A surface made of charged and polar side chains is awkward to bind. Water already satisfies those groups, so a binder has to replace the hydrogen bonds it displaces while finding some nonpolar surface to cover. That is the problem on this bacterial N-acetyltransferase, where the site spans several strands and nearby loops and mixes acids, bases and amides with a few greasy residues.

The target sequence, which may be one domain of the protein: MIQFVMELENKRVVAYDHQKVIGEVTFSPSPTLWIADHTEVDPSYKGQRIGNQMVQKLVEEARKEGVKILPLCPFAAAEFKKNPSYGDVLK

The binder is a 118-residue nanobody that starts as: QVQLVESGGGLVQAGGSLRLSCAASRSLPSDYAMGWYRQAPGKQRELVADITYDGITSYADSVKGRFTIARDNAKNTAYLQMNSLKPEDTAVYYCNAFRVGKLDGDLWGQGTQVTVSS

The predicted pose of the binder on its target:
Amino acid sequence: MIQFVMELENKRVVAYDHQKVIGEVTFSPSPTLWIADHTEVDPSYKGQRIGNQMVQKLVEEARKEGVKILPLCPFAAAEFKKNPSYGDVLK
Amino acid sequence: QVQLVESGGGLVQAGGSLRLSCAASRSLPSDYAMGWYRQAPGKQRELVADITYDGITSYADSVKGRFTIARDNAKNTAYLQMNSLKPEDTAVYYCNAFRVGKLDGDLWGQGTQVTVSS
């Protein structure tokens, strides 16, 4: 089972397959704003919606922290556009 | 360049056992884990088991209790003991080495066929 984890110390949301990192969304954190700057998924896992689920996790964590997200990377920007419900954390 | 070479695949009857080996051509840094993926025809490649340099293991649910991964760091080799084999274990098995915590730096073997007949 793929696990999606916020690693604030590493400034990323990460996807794990067991002990292997298979995806990440990196961001630059500040007290009120997280700037999502890169999304990457292991090509062996394409077609499993890993990127979509990592952005969902980032949104969930931003809600908990009361911060907004600026989705600079194209993948994250497209996810926010496709998901109006993420608008509560969109900068 | 580090290369991974698998061995030990073959044809075995259901209920039988095989032991796969994966030898790295030279020492891997201690932040590398080793593991095994498998791919059956028409299916996506799936992780079977992995092991860190320090011996921490994990297993796919479908193989828990039947497969055991081990690693000999002095020989740069990982082993997969496969017991109680089932026809659904039939696949090409690929050795993989990956950096813990990173997406880049993966090494892959060429694969070894395992066929389990009923």

Residues are numbered sequentially along each chain, not by an antibody scheme. Every structure and binding effect here is inferred by computation, and none has been observed. A script picks the swaps, and each mutant is built on the running best and compared with it.

## Mutant 1: D50E, T52S, L103I

The binder takes D50E and T52S in its CDR2 loop and L103I in CDR3, and the model finds it less likely to bind. E50 keeps aspartate's hydrogen bond to the target's Q19 and also reaches that residue's backbone. S52, like threonine, only grazes Q19. I103 covers the same target patch as leucine (V21, I22, G23, E24 and E40) and adds V41. These contacts don't explain the drop, and the starting design stays.

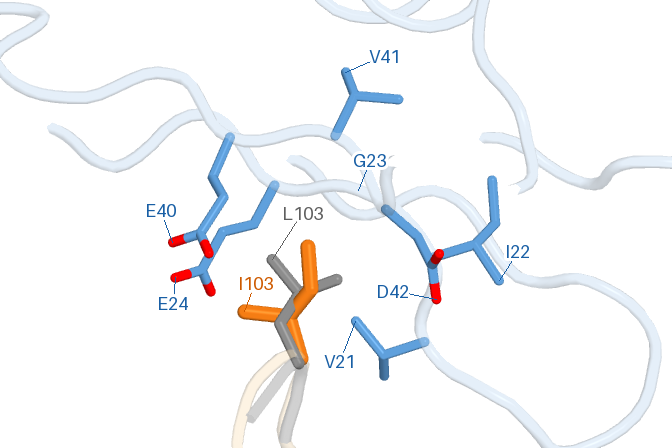
L103I beside target V21 to E24 and E40 to D42, with the old side chain gray, the new one orange and the target's residues blue. The close-ups each come from a single predicted structure, whose polar contacts are dashed; the text follows the consensus of the predictions, so the two can differ.

## Mutant 2: V100L

With V100L in CDR3, the nanobody is more likely to bind, by the model. Valine has no lasting contact with the target, while the longer leucine just brushes the target's Q19. It may shelter the edge of the interface or settle the loop, though so light a touch is thin evidence. This mutant becomes the running best.

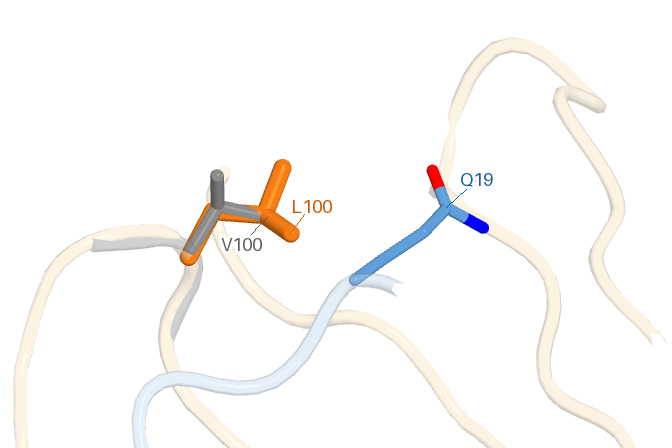
V100L near the target's Q19.

## Mutant 3: F98H

F98H, also in CDR3, makes predicted binding far less likely. Phenylalanine lies against the target's Q19 and K20, and histidine keeps only K20. The binder's Y37 and N96 also lose their hydrogen bonds to that lysine, although Y37 still leans on it. Lysine is a hydrocarbon stalk with a charged tip, and a smaller, more polar ring may be worse at holding the stalk so that the tip meets its partners.

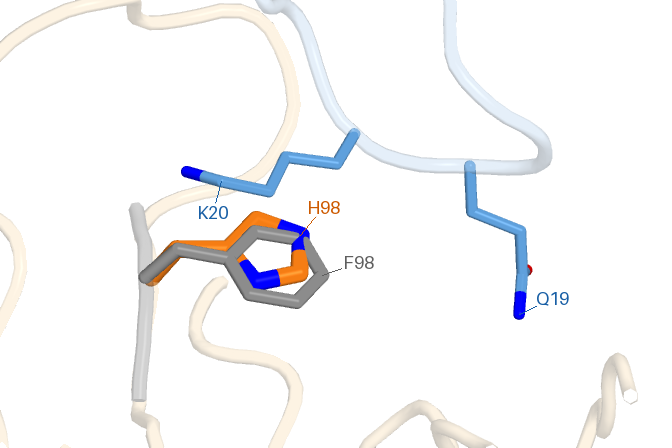
F98H with target Q19 and K20.

## Mutant 4: N96D, F98Y, L103H

The model rates the CDR3 trio N96D, F98Y and L103H far less likely to bind. D96 turns a hydrogen bond with the target's K20 into a salt bridge, and Y98 stays on K20 but leaves Q19. H103 gains a hydrogen bond to the target's E24 while losing G23 and D42. Burying charged and polar groups may cost more than the new bonds repay, but no swap can be singled out.

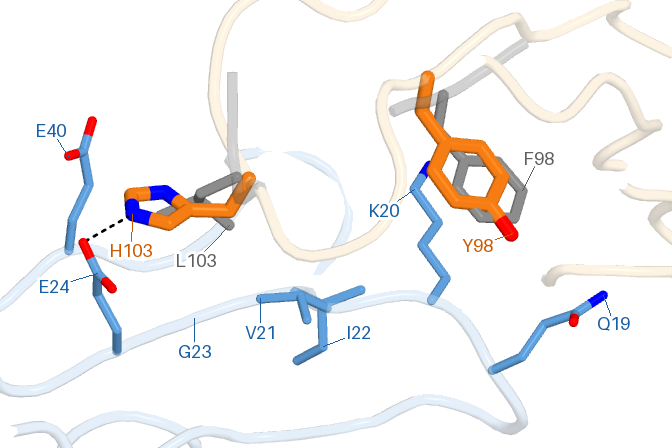
L103H and F98Y with target Q19 to E24 and E40.

## Mutant 5: L103P

L103P alone leaves the binder far less likely to bind, by the model. In the running best, leucine spreads over the target's V21, I22, G23, E40 and D42. With proline, the model cannot place the nanobody reliably. Proline has little reach and restricts the backbone, so it could both uncover the patch and bend CDR3.

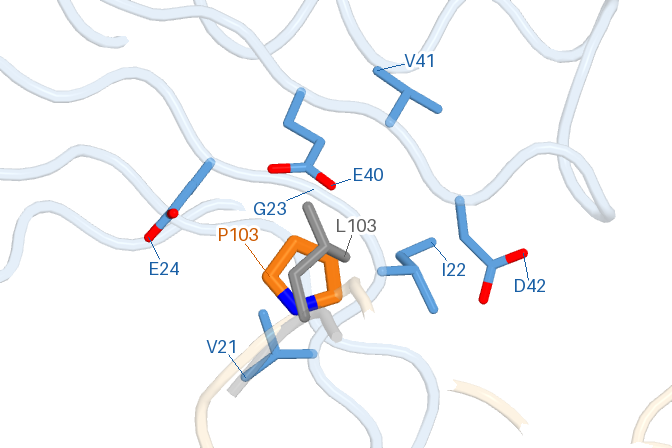
L103P with target V21 to E24 and E40 to D42.

## Mutant 6: D50Y, I51L, Y59F

Swapping in D50Y, I51L and Y59F around CDR2 gives a mutant that is much less likely to bind in the model. Y50 bonds to the backbone of the target's Q19 in place of its side chain, L51 loses a faint touch on Q19, and F59 loses the backbone hydrogen bond to the target's H18. The binder's L47, I56 and F98 also shed contacts with this loop. The bulky tyrosine may be pushing it away, though that swap isn't isolated.

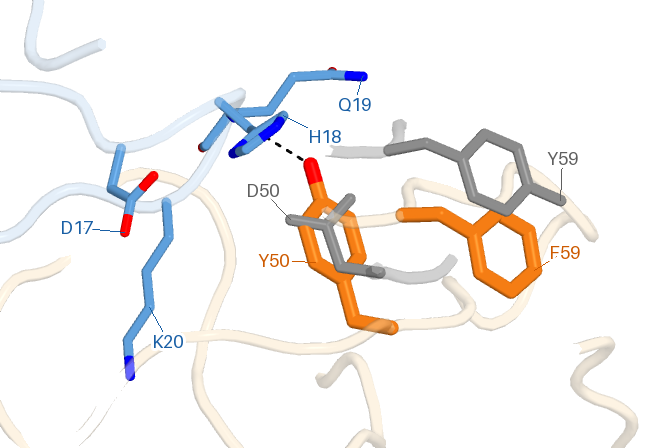
D50Y and Y59F with target D17 to K20.

## Mutant 7: L103I

L103I on its own is about as likely to bind as the running best, by the model. Isoleucine holds on to the target's I22, G23 and E40, and trades V21 and D42 for V41. The patch seems to accept either shape, which hints that the CDR2 swaps were behind the drop in mutant 1. Leucine stays.

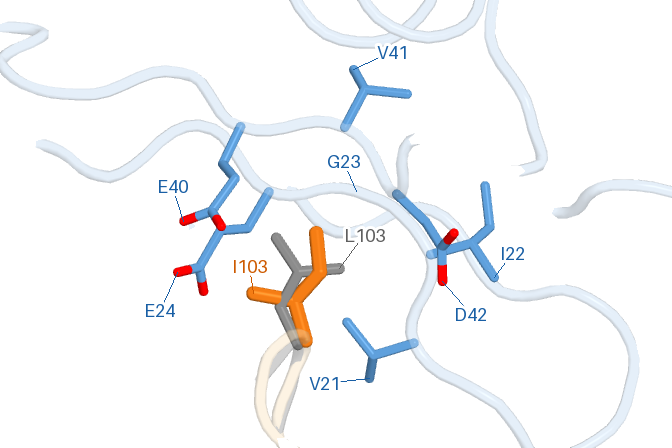
L103I with target V21 to E24 and E40 to D42.

## Mutant 8: D50N, L100S, K102I

Together, D50N, L100S and K102I make binding far less likely in the prediction. N50 gives up aspartate's hydrogen bond to the target's Q19 and merely skims that loop. S100 falls out of contact, and I102 brushes the target's V21 as lysine did. The binder's Y37 loses its bond to target K20, and the binder's D104 ends up near target E40, acid against acid. Any of these could contribute.

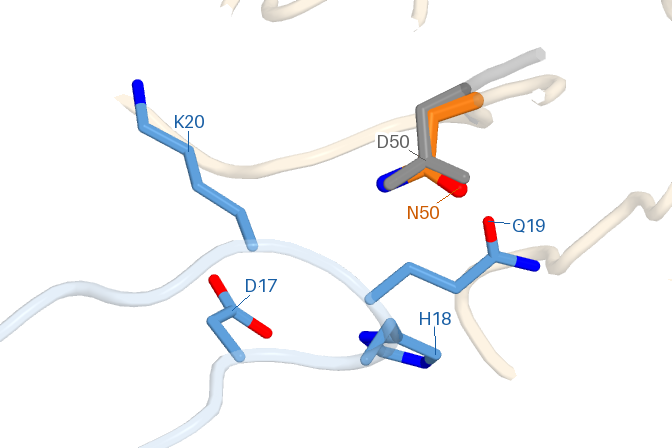
D50N with target D17 to K20.

## Mutant 9: T52L, Y59Q, K102Y

This mutant carries T52L, Y59Q and K102Y, and the model considers it far less likely to bind. L52 rests more fully on the target's Q19, Q59 keeps the backbone bond to H18, and Y102 still only grazes V21. The trouble may lie with their neighbors. The binder's S58 gains a bond to Q19, but its I56 and F98 lose their hold there, and its N96 lets go of the target's K20.

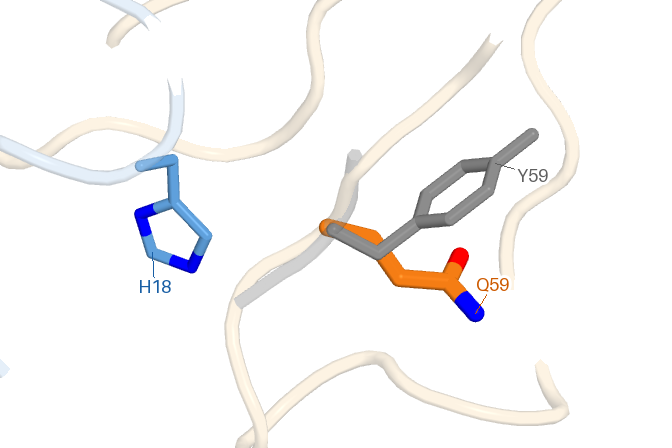
Y59Q next to the target's H18.

## Mutant 10: S58N, Y59F, L100E

Binding becomes far less likely, by the model, with S58N, Y59F and L100E. Beforehand, S58 sits against the target's H18, Y59 bonds to it through the backbone, and L100 brushes Q19. Afterward no trustworthy arrangement emerges, so there are no new contacts to explain the loss.

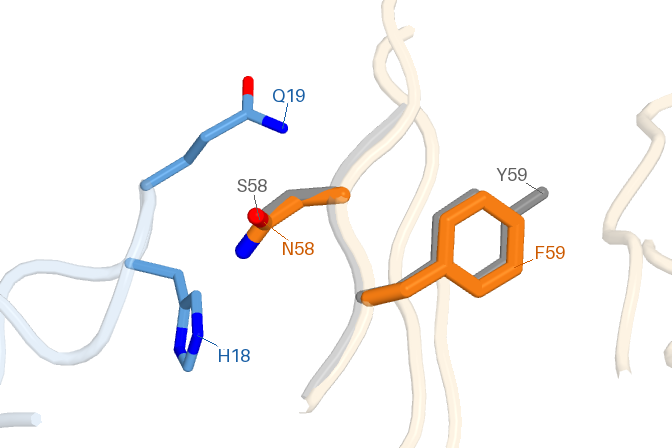
S58N and Y59F with target H18 and Q19.

## Mutant 11: D54S, I56T, D106E

D54S and I56T in CDR2, joined by D106E in CDR3, yield a mutant the model deems less likely to bind. Position 54 stays clear of the target, and T56 keeps the backbone bond to the target's Q19. E106, like aspartate, forms a salt bridge with the target's K20 while sitting close to the negative D42. The binder's L103 even adds target E24, so the contacts offer no clear cause.

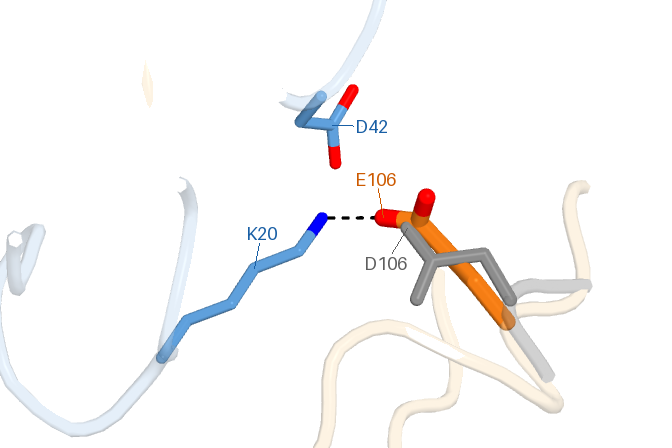
D106E with target K20 and D42.

## Mutant 12: I51Y, I56M, L103V

With I51Y, I56M and L103V, the predicted chance of binding falls steeply. The old residues supply a light touch and a backbone bond at the target's Q19, plus cover for the patch around I22. The new complex is too uncertain to read. Valine may be too short, or tyrosine may crowd CDR2, but both are guesses.

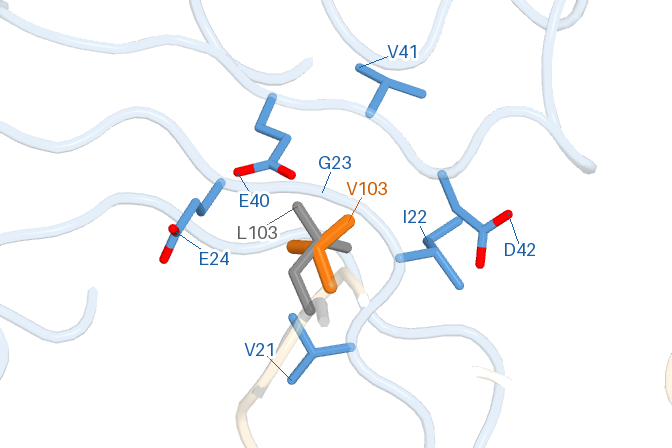
L103V with target V21 to E24 and E40 to D42.

## Mutant 13: Y59M, F98Y, D104G

Y59M, F98Y and D104G produce a nanobody that is more likely to bind, by the model. M59 keeps the bond to the target's H18, which uses the binder's backbone and so needs no tyrosine. Y98 stays against the target's K20 while leaving Q19, and the binder's L47 slips off H18. Neither D104 nor G104 holds the target, but glycine removes a negative charge near an acidic patch and may let the loop relax. The contacts don't reveal which swap helps, and all three enter the new running best.

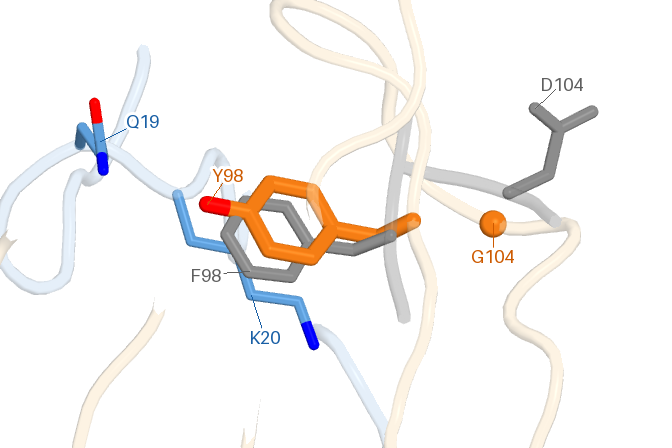
F98Y and D104G with target Q19 and K20.

## Mutant 14: L103Y

L103Y leaves the modelled likelihood of binding essentially unchanged. Tyrosine covers everything leucine does, adds the target's V41, and hydrogen bonds to the backbone of V41 and D42. Those bonds may only replace ones the backbone made with water. There is evidently room for a ring in the model, but leucine is kept.

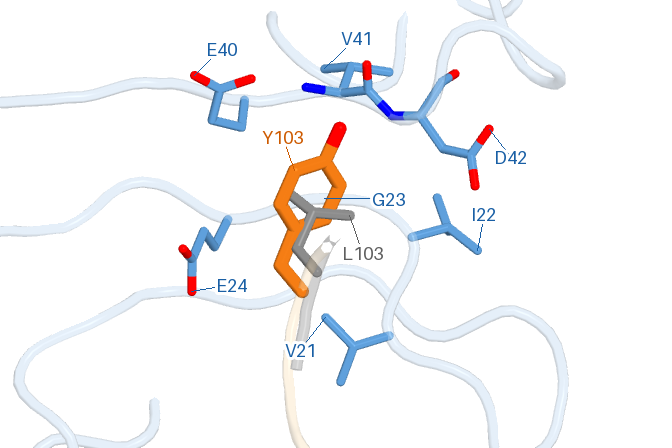
L103Y with target V21 to E24 and E40 to D42.

## Mutant 15: Y98G

After Y98G, the model sees binding as far less likely. The ring that lay along the target's K20 is gone, and glycine touches nothing in its place. The binder's Y37 now presses on the lysine but no longer hydrogen bonds to it. This supports the idea that a large ring at 98 positions K20, though glycine may also loosen CDR3.

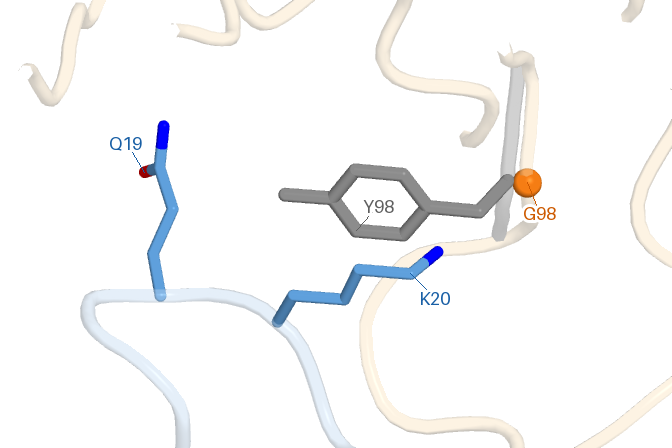
Y98G with target Q19 and K20.

## Mutant 16: D50E, L100I, L103I

Three conservative swaps, D50E, L100I and L103I, add up to a mutant far less likely to bind, by the model. E50 still bonds to the target's Q19 and I103 covers the same patch, but I100 loses its touch on Q19. Hydrogen bonds from the binder's I56 to Q19 and from its N96 to the target's K20 disappear. Since L103I was neutral earlier, suspicion falls on the other two.

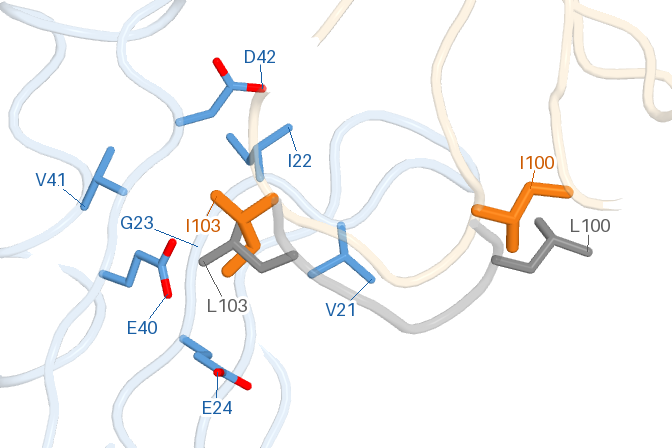
L103I and L100I with target V21 to E24 and E40 to D42.

## Mutant 17: T52Q

The model finds T52Q neither more nor less likely to bind. Threonine hardly reaches the target's Q19, whereas glutamine lies against it and forms a hydrogen bond. Meanwhile the binder's I56 loses its backbone bond to the same residue, so gain and loss may cancel. Threonine stays.

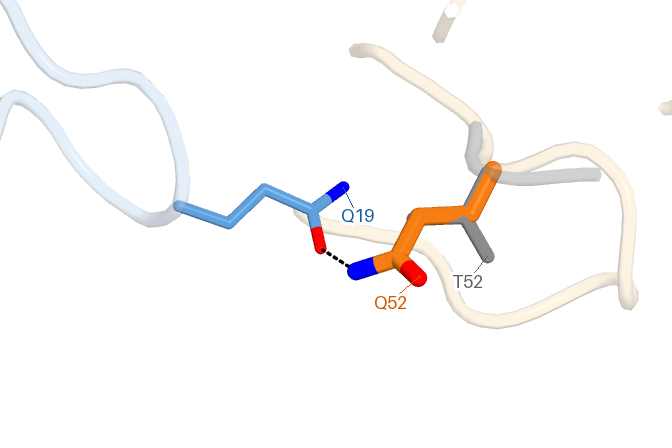
T52Q beside the target's Q19.

## Mutant 18: Y98H

Y98H is less likely to bind, according to the model. Histidine still touches the target's K20, but the binder's Y37 and N96 lose their hydrogen bonds to it, just as with F98H. A new bond from the binder's Q44 to the backbone of target S44 apparently fails to compensate. Simply touching the lysine seems insufficient.

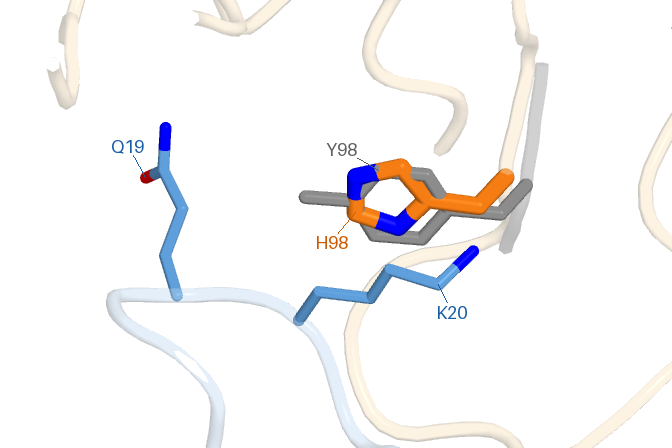
Y98H with target Q19 and K20.

## Mutant 19: N96A

N96A lowers the predicted likelihood of binding. Alanine cannot make asparagine's hydrogen bond to the target's K20 and drops out of contact. CDR2 also rearranges: the binder's D50 and S58 gain bonds to the target's Q19 and H18, respectively, while its M59 loses the one to H18. The missing lysine partner is the simplest explanation.

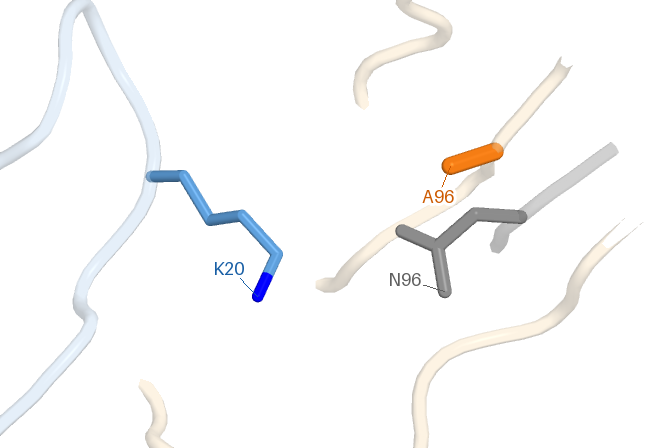
N96A near the target's K20.

## The resulting design

The best design overall is mutant 13, carrying Y59M, F98Y, V100L and D104G. By the model it is far more likely to bind than the start, and its interface is predicted with confidence.

Its sequence: QVQLVESGGGLVQAGGSLRLSCAASRSLPSDYAMGWYRQAPGKQRELVADITYDGITSMADSVKGRFTIARDNAKNTAYLQMNSLKPEDTAVYYCNAYRLGKLGGDLWGQGTQVTVSS

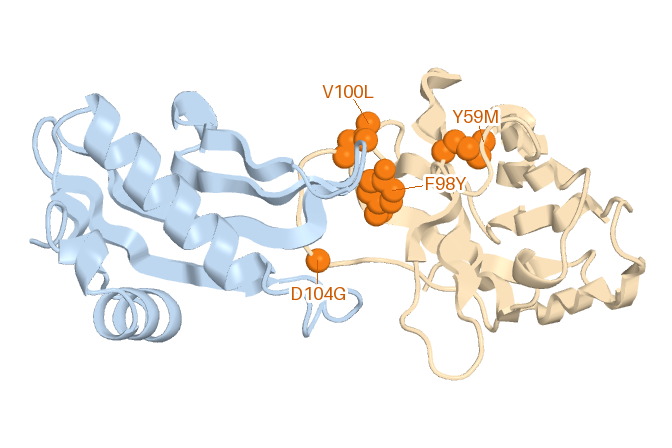
The final complex, with the target pale blue, the binder pale orange and the side chains that differ from the start as orange spheres.

The predictions favor a binder that surrounds the target's K20. That means a large aromatic at binder position 98, tyrosine or phenylalanine, with hydrogen bonds from Y37 and N96 and a salt bridge from D106. Histidine or glycine at 98 and alanine at 96 are best avoided.

At the target's H18 and Q19, the favored design uses the short acid D50 and backbone bonds from binder positions 56 and 59, with leucine preferred to valine at 100. Every replacement of D50 fares worse, though always alongside other swaps. At the rim, the binder's Y37 and Q44 hold the target's Y45, K46 and Q48, and the backbone of its G101 meets target R12, although none of these binder positions is varied.

Over the target patch around I22 and E40, the model favors a sizable, largely nonpolar side chain at binder position 103. Leucine, isoleucine and tyrosine do about equally well, while proline does much worse. Extra hydrogen bonds bring no predicted gain by themselves, so keeping the network around Q19 and K20 intact appears to matter more than adding to it.